Mutating a minibinder against a putative nitroreductase

The target is the putative nitroreductase TM1586 domain-containing protein from Parafannyhessea umbonata: MPAVSPIGYAAEKRSVRESLMRRNMKSDDRAPFESLFFRGDFGHPLGEGEAGSLLGPLQMVRWSPSATNKQPWRLVVDGSKVHFYEHRTKGYARESTGDIQKVDMGIAACHFQIAAQEAGLPGGFLKEDPGLRAPEDTDYVTTYATSVGTQLL

The starting binder has 63 residues: QFYIDLDKYDAYEFEYDDNGNLLMAGLFSDKDGLFVAIYYDFDTKKYDVFVIDEGKLYYYEIN

The predicted pose of the binder on its target:
Amino acid sequence: MPAVSPIGYAAEKRSVRESLMRRNMKSDDRAPFESLFFRGDFGHPLGEGEAGSLLGPLQMVRWSPSATNKQPWRLVVDGSKVHFYEHRTKGYARESTGDIQKVDMGIAACHFQIAAQEAGLPGGFLKEDPGLRAPEDTDYVTTYATSVGTQLL
Amino acid sequence: QFYIDLDKYDAYEFEYDDNGNLLMAGLFSDKDGLFVAIYYDFDTKKYDVFVIDEGKLYYYEIN
Repeated sequence: MPAVSPIGYAAEKRSVRESLMRRNMKSDDRAPFESLFFRGDFGHPLGEGEAGSLLGPLQMVRWSPSATNKQPWRLVVDGSKVHFYEHRTKGYARESTGDIQKVDMGIAACHFQIAAQEAGLPGGFLKEDPGLRAPEDTDYVTTYATSVGTQLL
Repeated sequence: QFYIDLDKYDAYEFEYDDNGNLLMAGLFSDKDGLFVAIYYDFDTKKYDVFVIDEGKLYYYEIN
């Protein structure tokens, strides 16, 4: 990996999570938790009280910034995995810059992974499309799989 | 001054302050599994760089 940090020191002075949290708290308008997060498939909304160890990571996604605050992320928790979907907003794919909602998805994925690692749920992202029936204009993006195979809910 | 090869990314966005200084950048490549986020931190006066590469997260601090 060619990436080198001349100072890992920033992580010791300020946690990476604290830096992301400060940025995430810039907008008061947030979609309800149950409209963004699901258990098993899109027919089963996940309540905050049911999130267990995922509450922190999921809130980090929910409070992520997004283009015009469209909050395009939809996450399905199944077994030891969390499937990330994008709810598309028409007109956000541009010829010169691509689908900027994919940038929103990448930011949310970063926030989730950092929070998951701190919550004792280390893992990584891979393509593992579960083939779920998704709502209109909602597309699979990626999957977070915990490295220890822990049943998440 | 940052060199970013935009041809490597499927989507990207850059945000600047009123003086033209970069505040935030995001770049995404689906086929390479690569995401880059760059944030200016007003407290440290440095950039925080987050990279997800092949599913793994890396963090850097740069001037």

The binder lays its strands across target helices bearing Val16 to Arg23 and Lys102 to Ile114, and reaches the target's Ser96 to Asp99 loop and Phe125 strand. All structures and binding changes here are computed predictions, not measurements. Each step mutates the template, the best binder so far, and is compared with it.

Q: What happens with Met24Lys in strand 2 and Leu57Ile in strand 5?

A: The pair ranks worse and is dropped. Met24 grazes target Ile107, while Leu57 rests on target Gln113 and Ile114. The variant has no reliable placement, so neither the new charge nor the altered branching can be singled out.

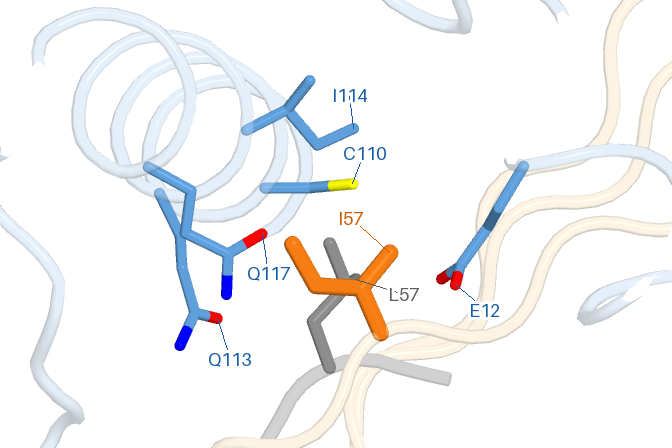
Leu57Ile near target Gln113 and Ile114, with the old side chain gray, the new one orange and target residues blue. These views use one predicted model apiece and draw its polar contacts as dashes; the text goes by what most predictions agree on, which may be fewer bonds.

Q: How do Tyr39Gly in strand 3 and Ile52Val in strand 4 fare?

A: They are expected to hurt. Tyr39 lies against target Arg23, and Ile52 against target Ala109, Cys110 and Phe125. Both mutations shrink a contacting side chain, which may explain why no convincing complex emerges.

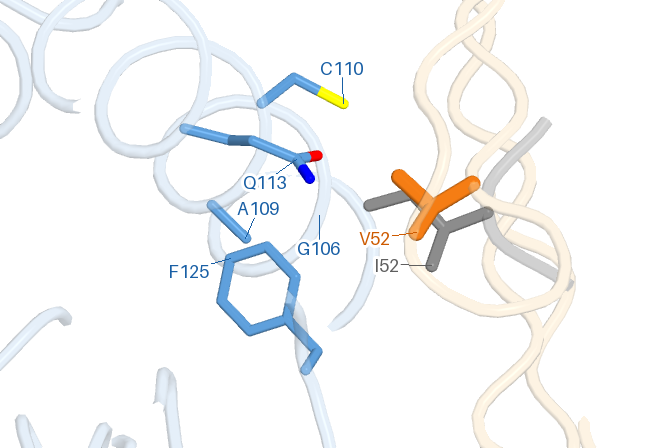
Ile52Val beside target Ala109, Cys110 and Phe125.

Q: What about Tyr39Trp with Asp53Glu in strand 4?

A: This step is predicted to destabilize the complex. Tryptophan enlarges the ring facing target Arg23, while Asp53 has no lasting target contact. The variant's position is too uncertain to reveal a cause.

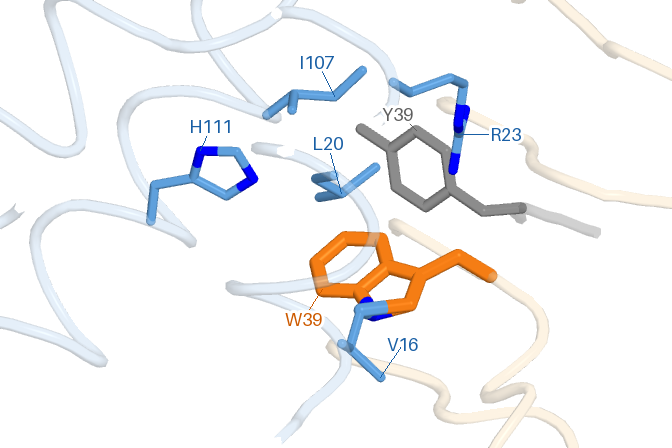
Tyr39Trp near target Leu20 and Arg23.

Q: What does Phe35Leu do in strand 3?

A: It ranks worse. Phe35 covers target Gly106, Ile107 and Cys110, and with leucine the binder finds no dependable pose. A flat ring probably suits the helix surface that glycine leaves open.

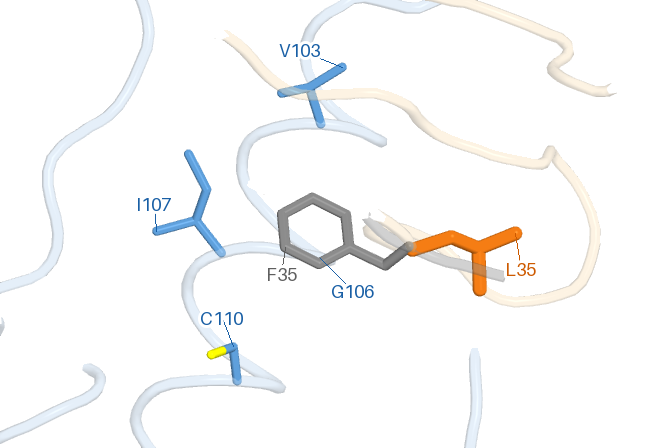
Phe35Leu laid onto the earlier design's pose, by target Gly106, Ile107 and Cys110.

Q: What follows from Ala11Trp in strand 1 and Glu61Phe in strand 5?

A: The pair is expected to hurt, leaving the starting binder as the template. Ala11 nestles against target Gly98 and Asp99, whereas Glu61 has no regular partner. Tryptophan may crowd that loop, though the variant docks too uncertainly to tell.

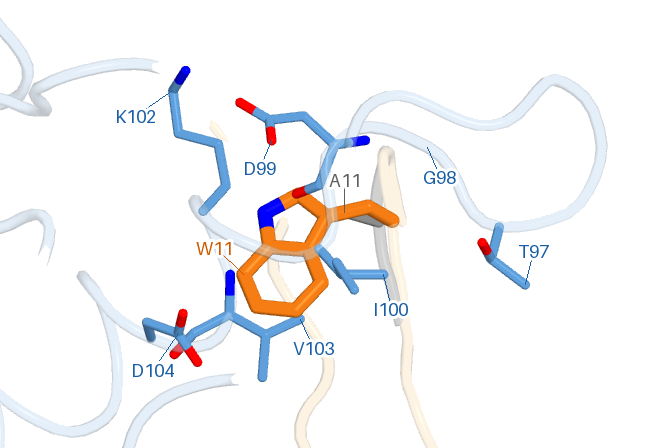
Ala11Trp laid onto the earlier design's pose, by target Gly98 and Asp99.

Q: How do Leu27Phe in strand 2 and Gly33Leu in strand 3 compare?

A: They rank better and both enter the template. Neither old residue consistently reaches the target. Now Phe27 brushes target Val103 and Leu33 leans on target Leu126 and Lys127. Added nonpolar contact may help, but the credit cannot be divided.

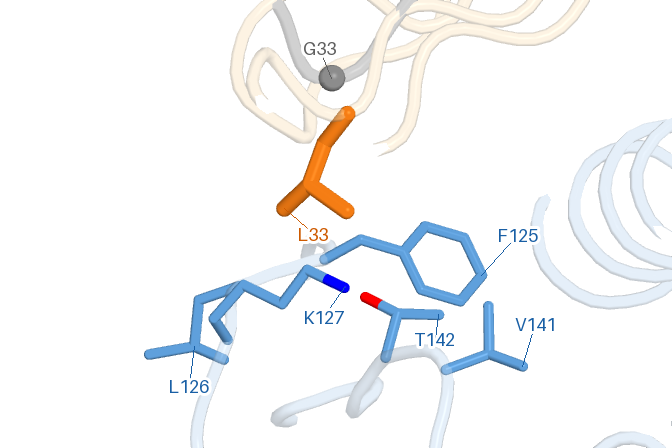
Gly33Leu beside target Leu126 and Lys127.

Q: What is the effect of Glu13Arg in strand 1?

A: It is predicted to stabilize the complex greatly and is kept. Glu13 touches target Val103 but puts a negative charge near target Asp104. Arginine forms a salt bridge with Asp104, hydrogen-bonds to the target's Ile100 backbone, and packs against its Ala67, Ile100 and Val103. Turning repulsion into attraction probably drives the gain. Elsewhere, binder Tyr60 meets target Val4, and binder Ala11 loses target Asp99.

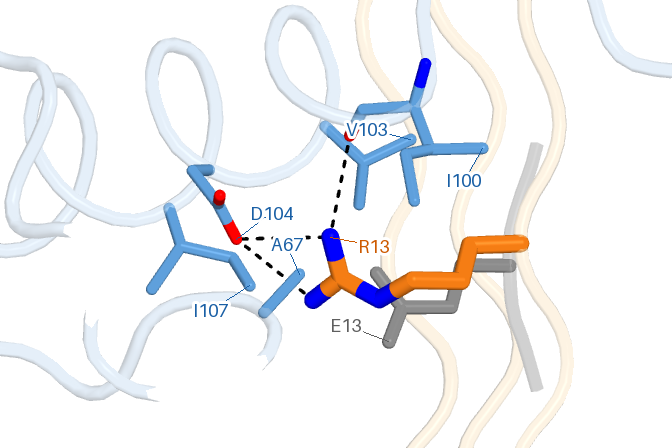
Glu13Arg among target Ala67, Ile100, Val103 and Asp104.

Q: What comes of Phe28Trp in strand 2 with Leu33Gly?

A: The combination is expected to help and becomes the template. Trp28 keeps phenylalanine's contacts with target Lys102 and Gly106, and its larger ring also reaches target Val141. Restoring Gly33 gives up target Leu126 and Lys127, while binder Ala11 regains target Asp99. Wider ring coverage plausibly contributes, though neither mutation is tested alone.

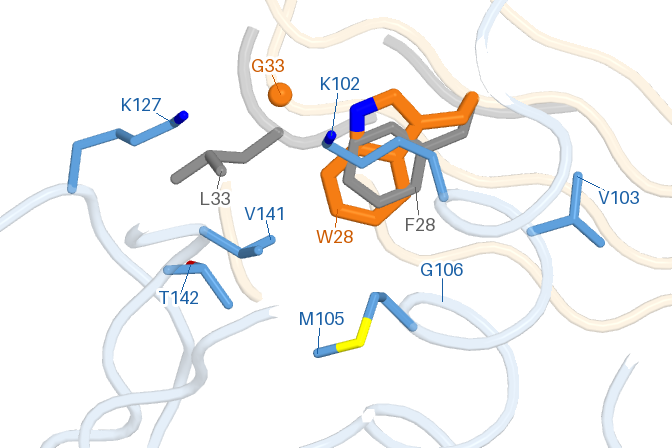
Phe28Trp and Leu33Gly near target Lys102, Gly106, Lys127 and Val141.

Q: What does Lys8Asp do in a binder loop?

A: The ranking stays about the same, and so does the template. Neither side chain engages the target steadily, which may be why reversing the charge matters little. Binder Tyr12 gains a hydrogen bond to the target's Ser96 backbone, without evident benefit.

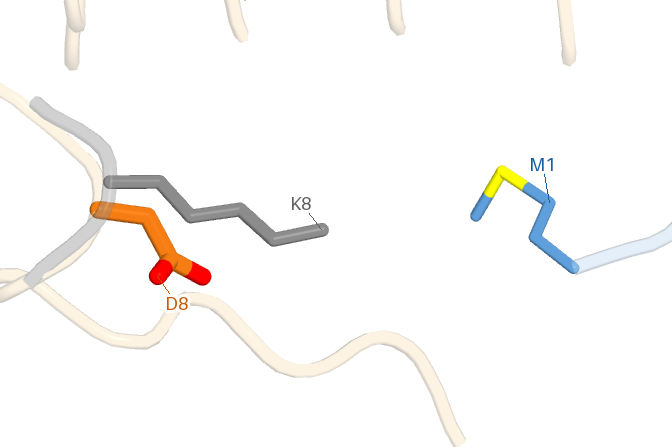
Lys8Asp with target Met1.

Q: How do Phe35Ile and Tyr39Gln fare in strand 3?

A: They rank worse and are discarded. Isoleucine loses the ring's contacts with target Val103, Gly106, Ile107 and Cys110, while Gln39 keeps target Arg23 and adds Ile107. Binder Phe50 gains target Cys110, but the bonds from binder Arg13 to target Ile100 and binder Asp30 to target Lys127 disappear. Given step 4, losing Phe35 is the likelier cause.

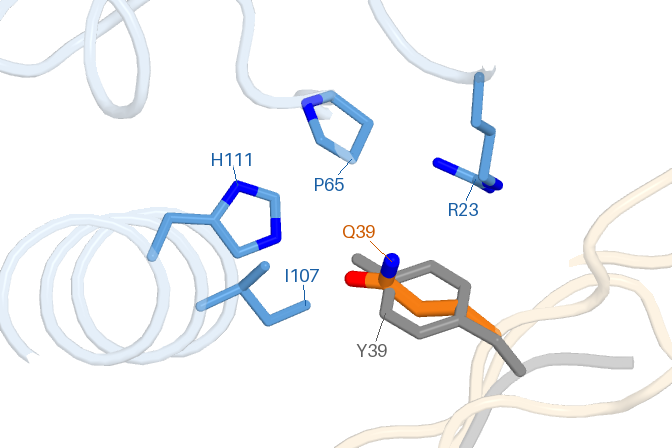
Tyr39Gln near target Arg23 and Ile107.

Q: What happens with Arg13Tyr?

A: It is predicted to destabilize the complex, so arginine stays. Tyrosine still touches target Ile100 and Val103, but loses Ala67, the backbone hydrogen bond and the Asp104 salt bridge. Small gains elsewhere do not compensate, suggesting that this position needs charge and hydrogen bonding as well as bulk.

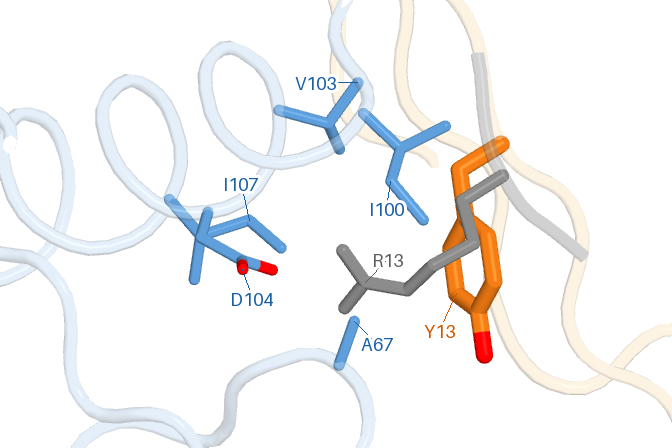
Arg13Tyr near target Ile100, Val103 and Asp104.

Q: What about Asp10Asn and Tyr12Ala in strand 1?

A: The pair ranks far worse and is dropped. Position 10 only skims target Thr97 to Asp99 either way. Ala12 keeps the backbone hydrogen bond with target Thr97 but loses tyrosine's packing there. Binder Asp30 and Gly55 also lose their bonds to target Lys127 and Gln113, respectively. The ring may steady the whole interface, although the lost charge at position 10 could matter too.

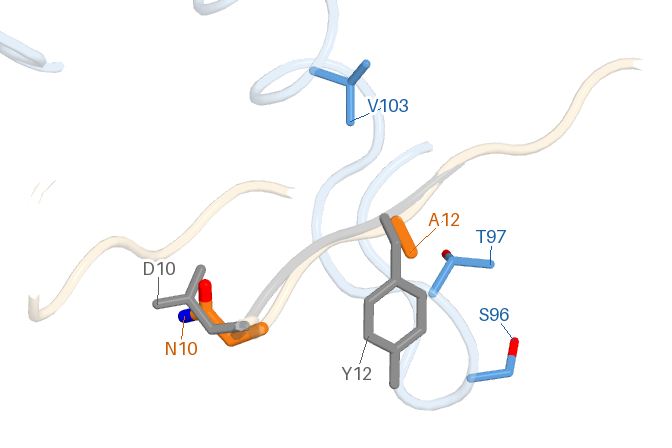
Tyr12Ala and Asp10Asn with target Ser96, Thr97 and Val103.

Q: What results from Tyr3Val, in a loop, and Tyr39Asp?

A: They are expected to make little difference and are not kept. Position 3 stays clear of the target, while Asp39 trades packing on target Arg23 for a salt bridge with it. The two interactions may be of similar worth.

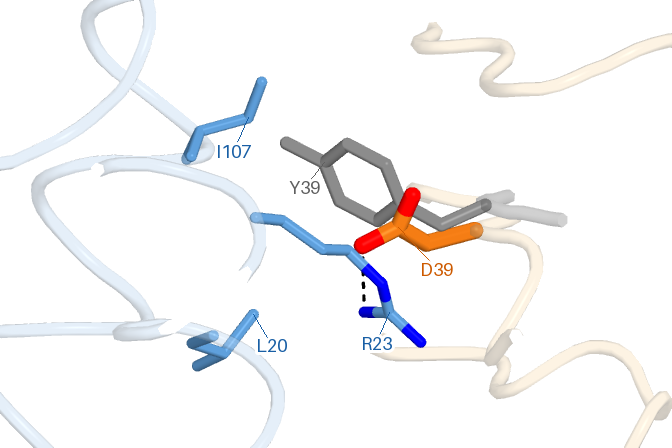
Tyr39Asp near target Leu20 and Arg23.

Q: How do Ala37Asn in strand 3 and Tyr58Phe in strand 5 compare?

A: Together they rank better and join the template. Neither old residue has a steady partner, but Asn37 reaches target Ile107 and Phe58 meets target Val4. Removing the hydroxyl may suit that nonpolar valine. Binder Tyr12, Met24 and Asp43 also gain contacts with target Ser96, Val103 and Arg22, respectively, so the benefit may be widely spread.

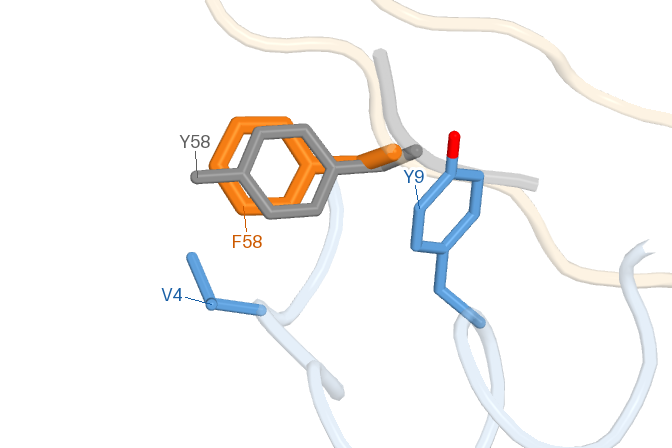
Tyr58Phe beside target Val4 and Tyr9.

Q: What does Gly55Trp do in the loop between strands 4 and 5?

A: It is expected to hurt badly and is dropped. The Gly55 backbone hydrogen-bonds to target Gln113 and to the backbone of target Phe125. Tryptophan packs against target Phe125 and Leu126 but loses both bonds. Glycine's small size and flexibility probably permit the close approach they require.

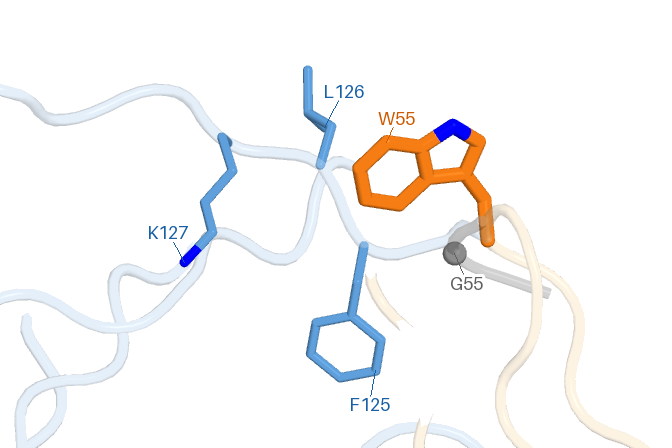
Gly55Trp near target Phe125, Leu126 and Lys127.

Q: What follows from Ala11Tyr with Gly55Tyr?

A: The variant ranks far worse, leaving the template unchanged. Rings replace small residues that sit close to target Gly98 and Phe125, respectively, and no credible pose remains. Step 15 suggests that losing Gly55 could suffice, so the share of Ala11Tyr is unclear.

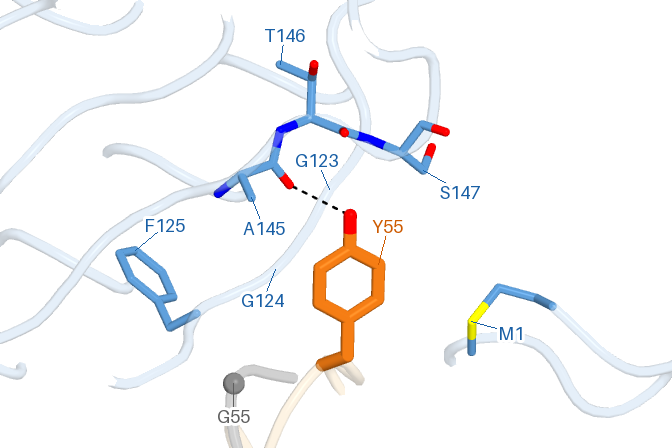
Gly55Tyr near target Gly124 and Phe125.

Q: How do Ala11Leu and Glu15Leu fare in strand 1?

A: They are predicted to destabilize the complex severely and are discarded. Glu15 has no stable target contact, while Ala11 fits against target Gly98 and Asp99. The binder again cannot be placed reliably. Crowding at position 11 would fit steps 5 and 16 too, but each of these variants carries another mutation.

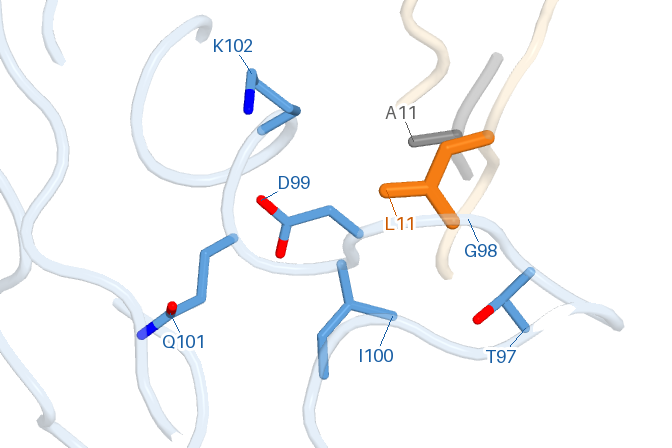
Ala11Leu laid onto the earlier design's pose, by target Gly98 and Asp99.

The best design comes from step 14 and carries Glu13Arg, Leu27Phe, Phe28Trp, Ala37Asn and Tyr58Phe. It ranks far better than the start, with a confidently predicted interface, and its sequence is: QFYIDLDKYDAYRFEYDDNGNLLMAGFWSDKDGLFVNIYYDFDTKKYDVFVIDEGKLFYYEIN

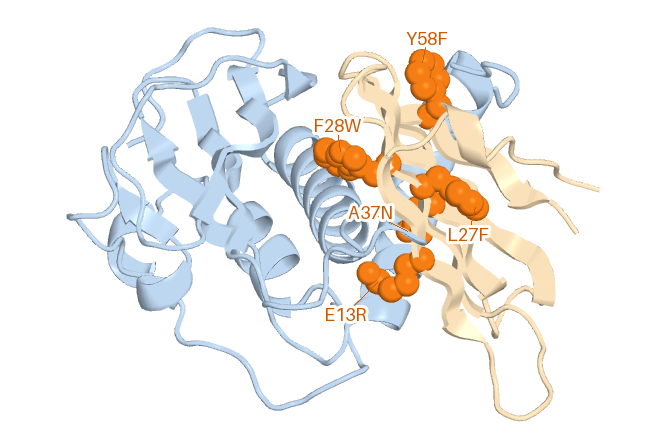
The whole final complex, with the target pale blue, the binder pale orange and side chains that differ from the start as orange spheres.

The predictions most clearly favor arginine at binder position 13 facing target Asp104, phenylalanine at 35 over the target's Gly106 to Cys110 surface, and glycine at 55 for backbone bonding to target Phe125. Paired mutations give weaker support to alanine at 11 and tyrosine at 12 along the target's Ser96 to Asp99 loop, tryptophan at 28 reaching target Val141, and Asn37 with Phe58.

In the modelled complex, binder Phe50, Ile52 and Leu57 add nonpolar packing on the target helices, while binder Asp41 and Asp43 pair with target Arg22, and binder Asp30 with target Lys127. The predictions argue against a negative or aromatic residue at 13, leucine or isoleucine at 35, and bulk at 55 and probably at 11.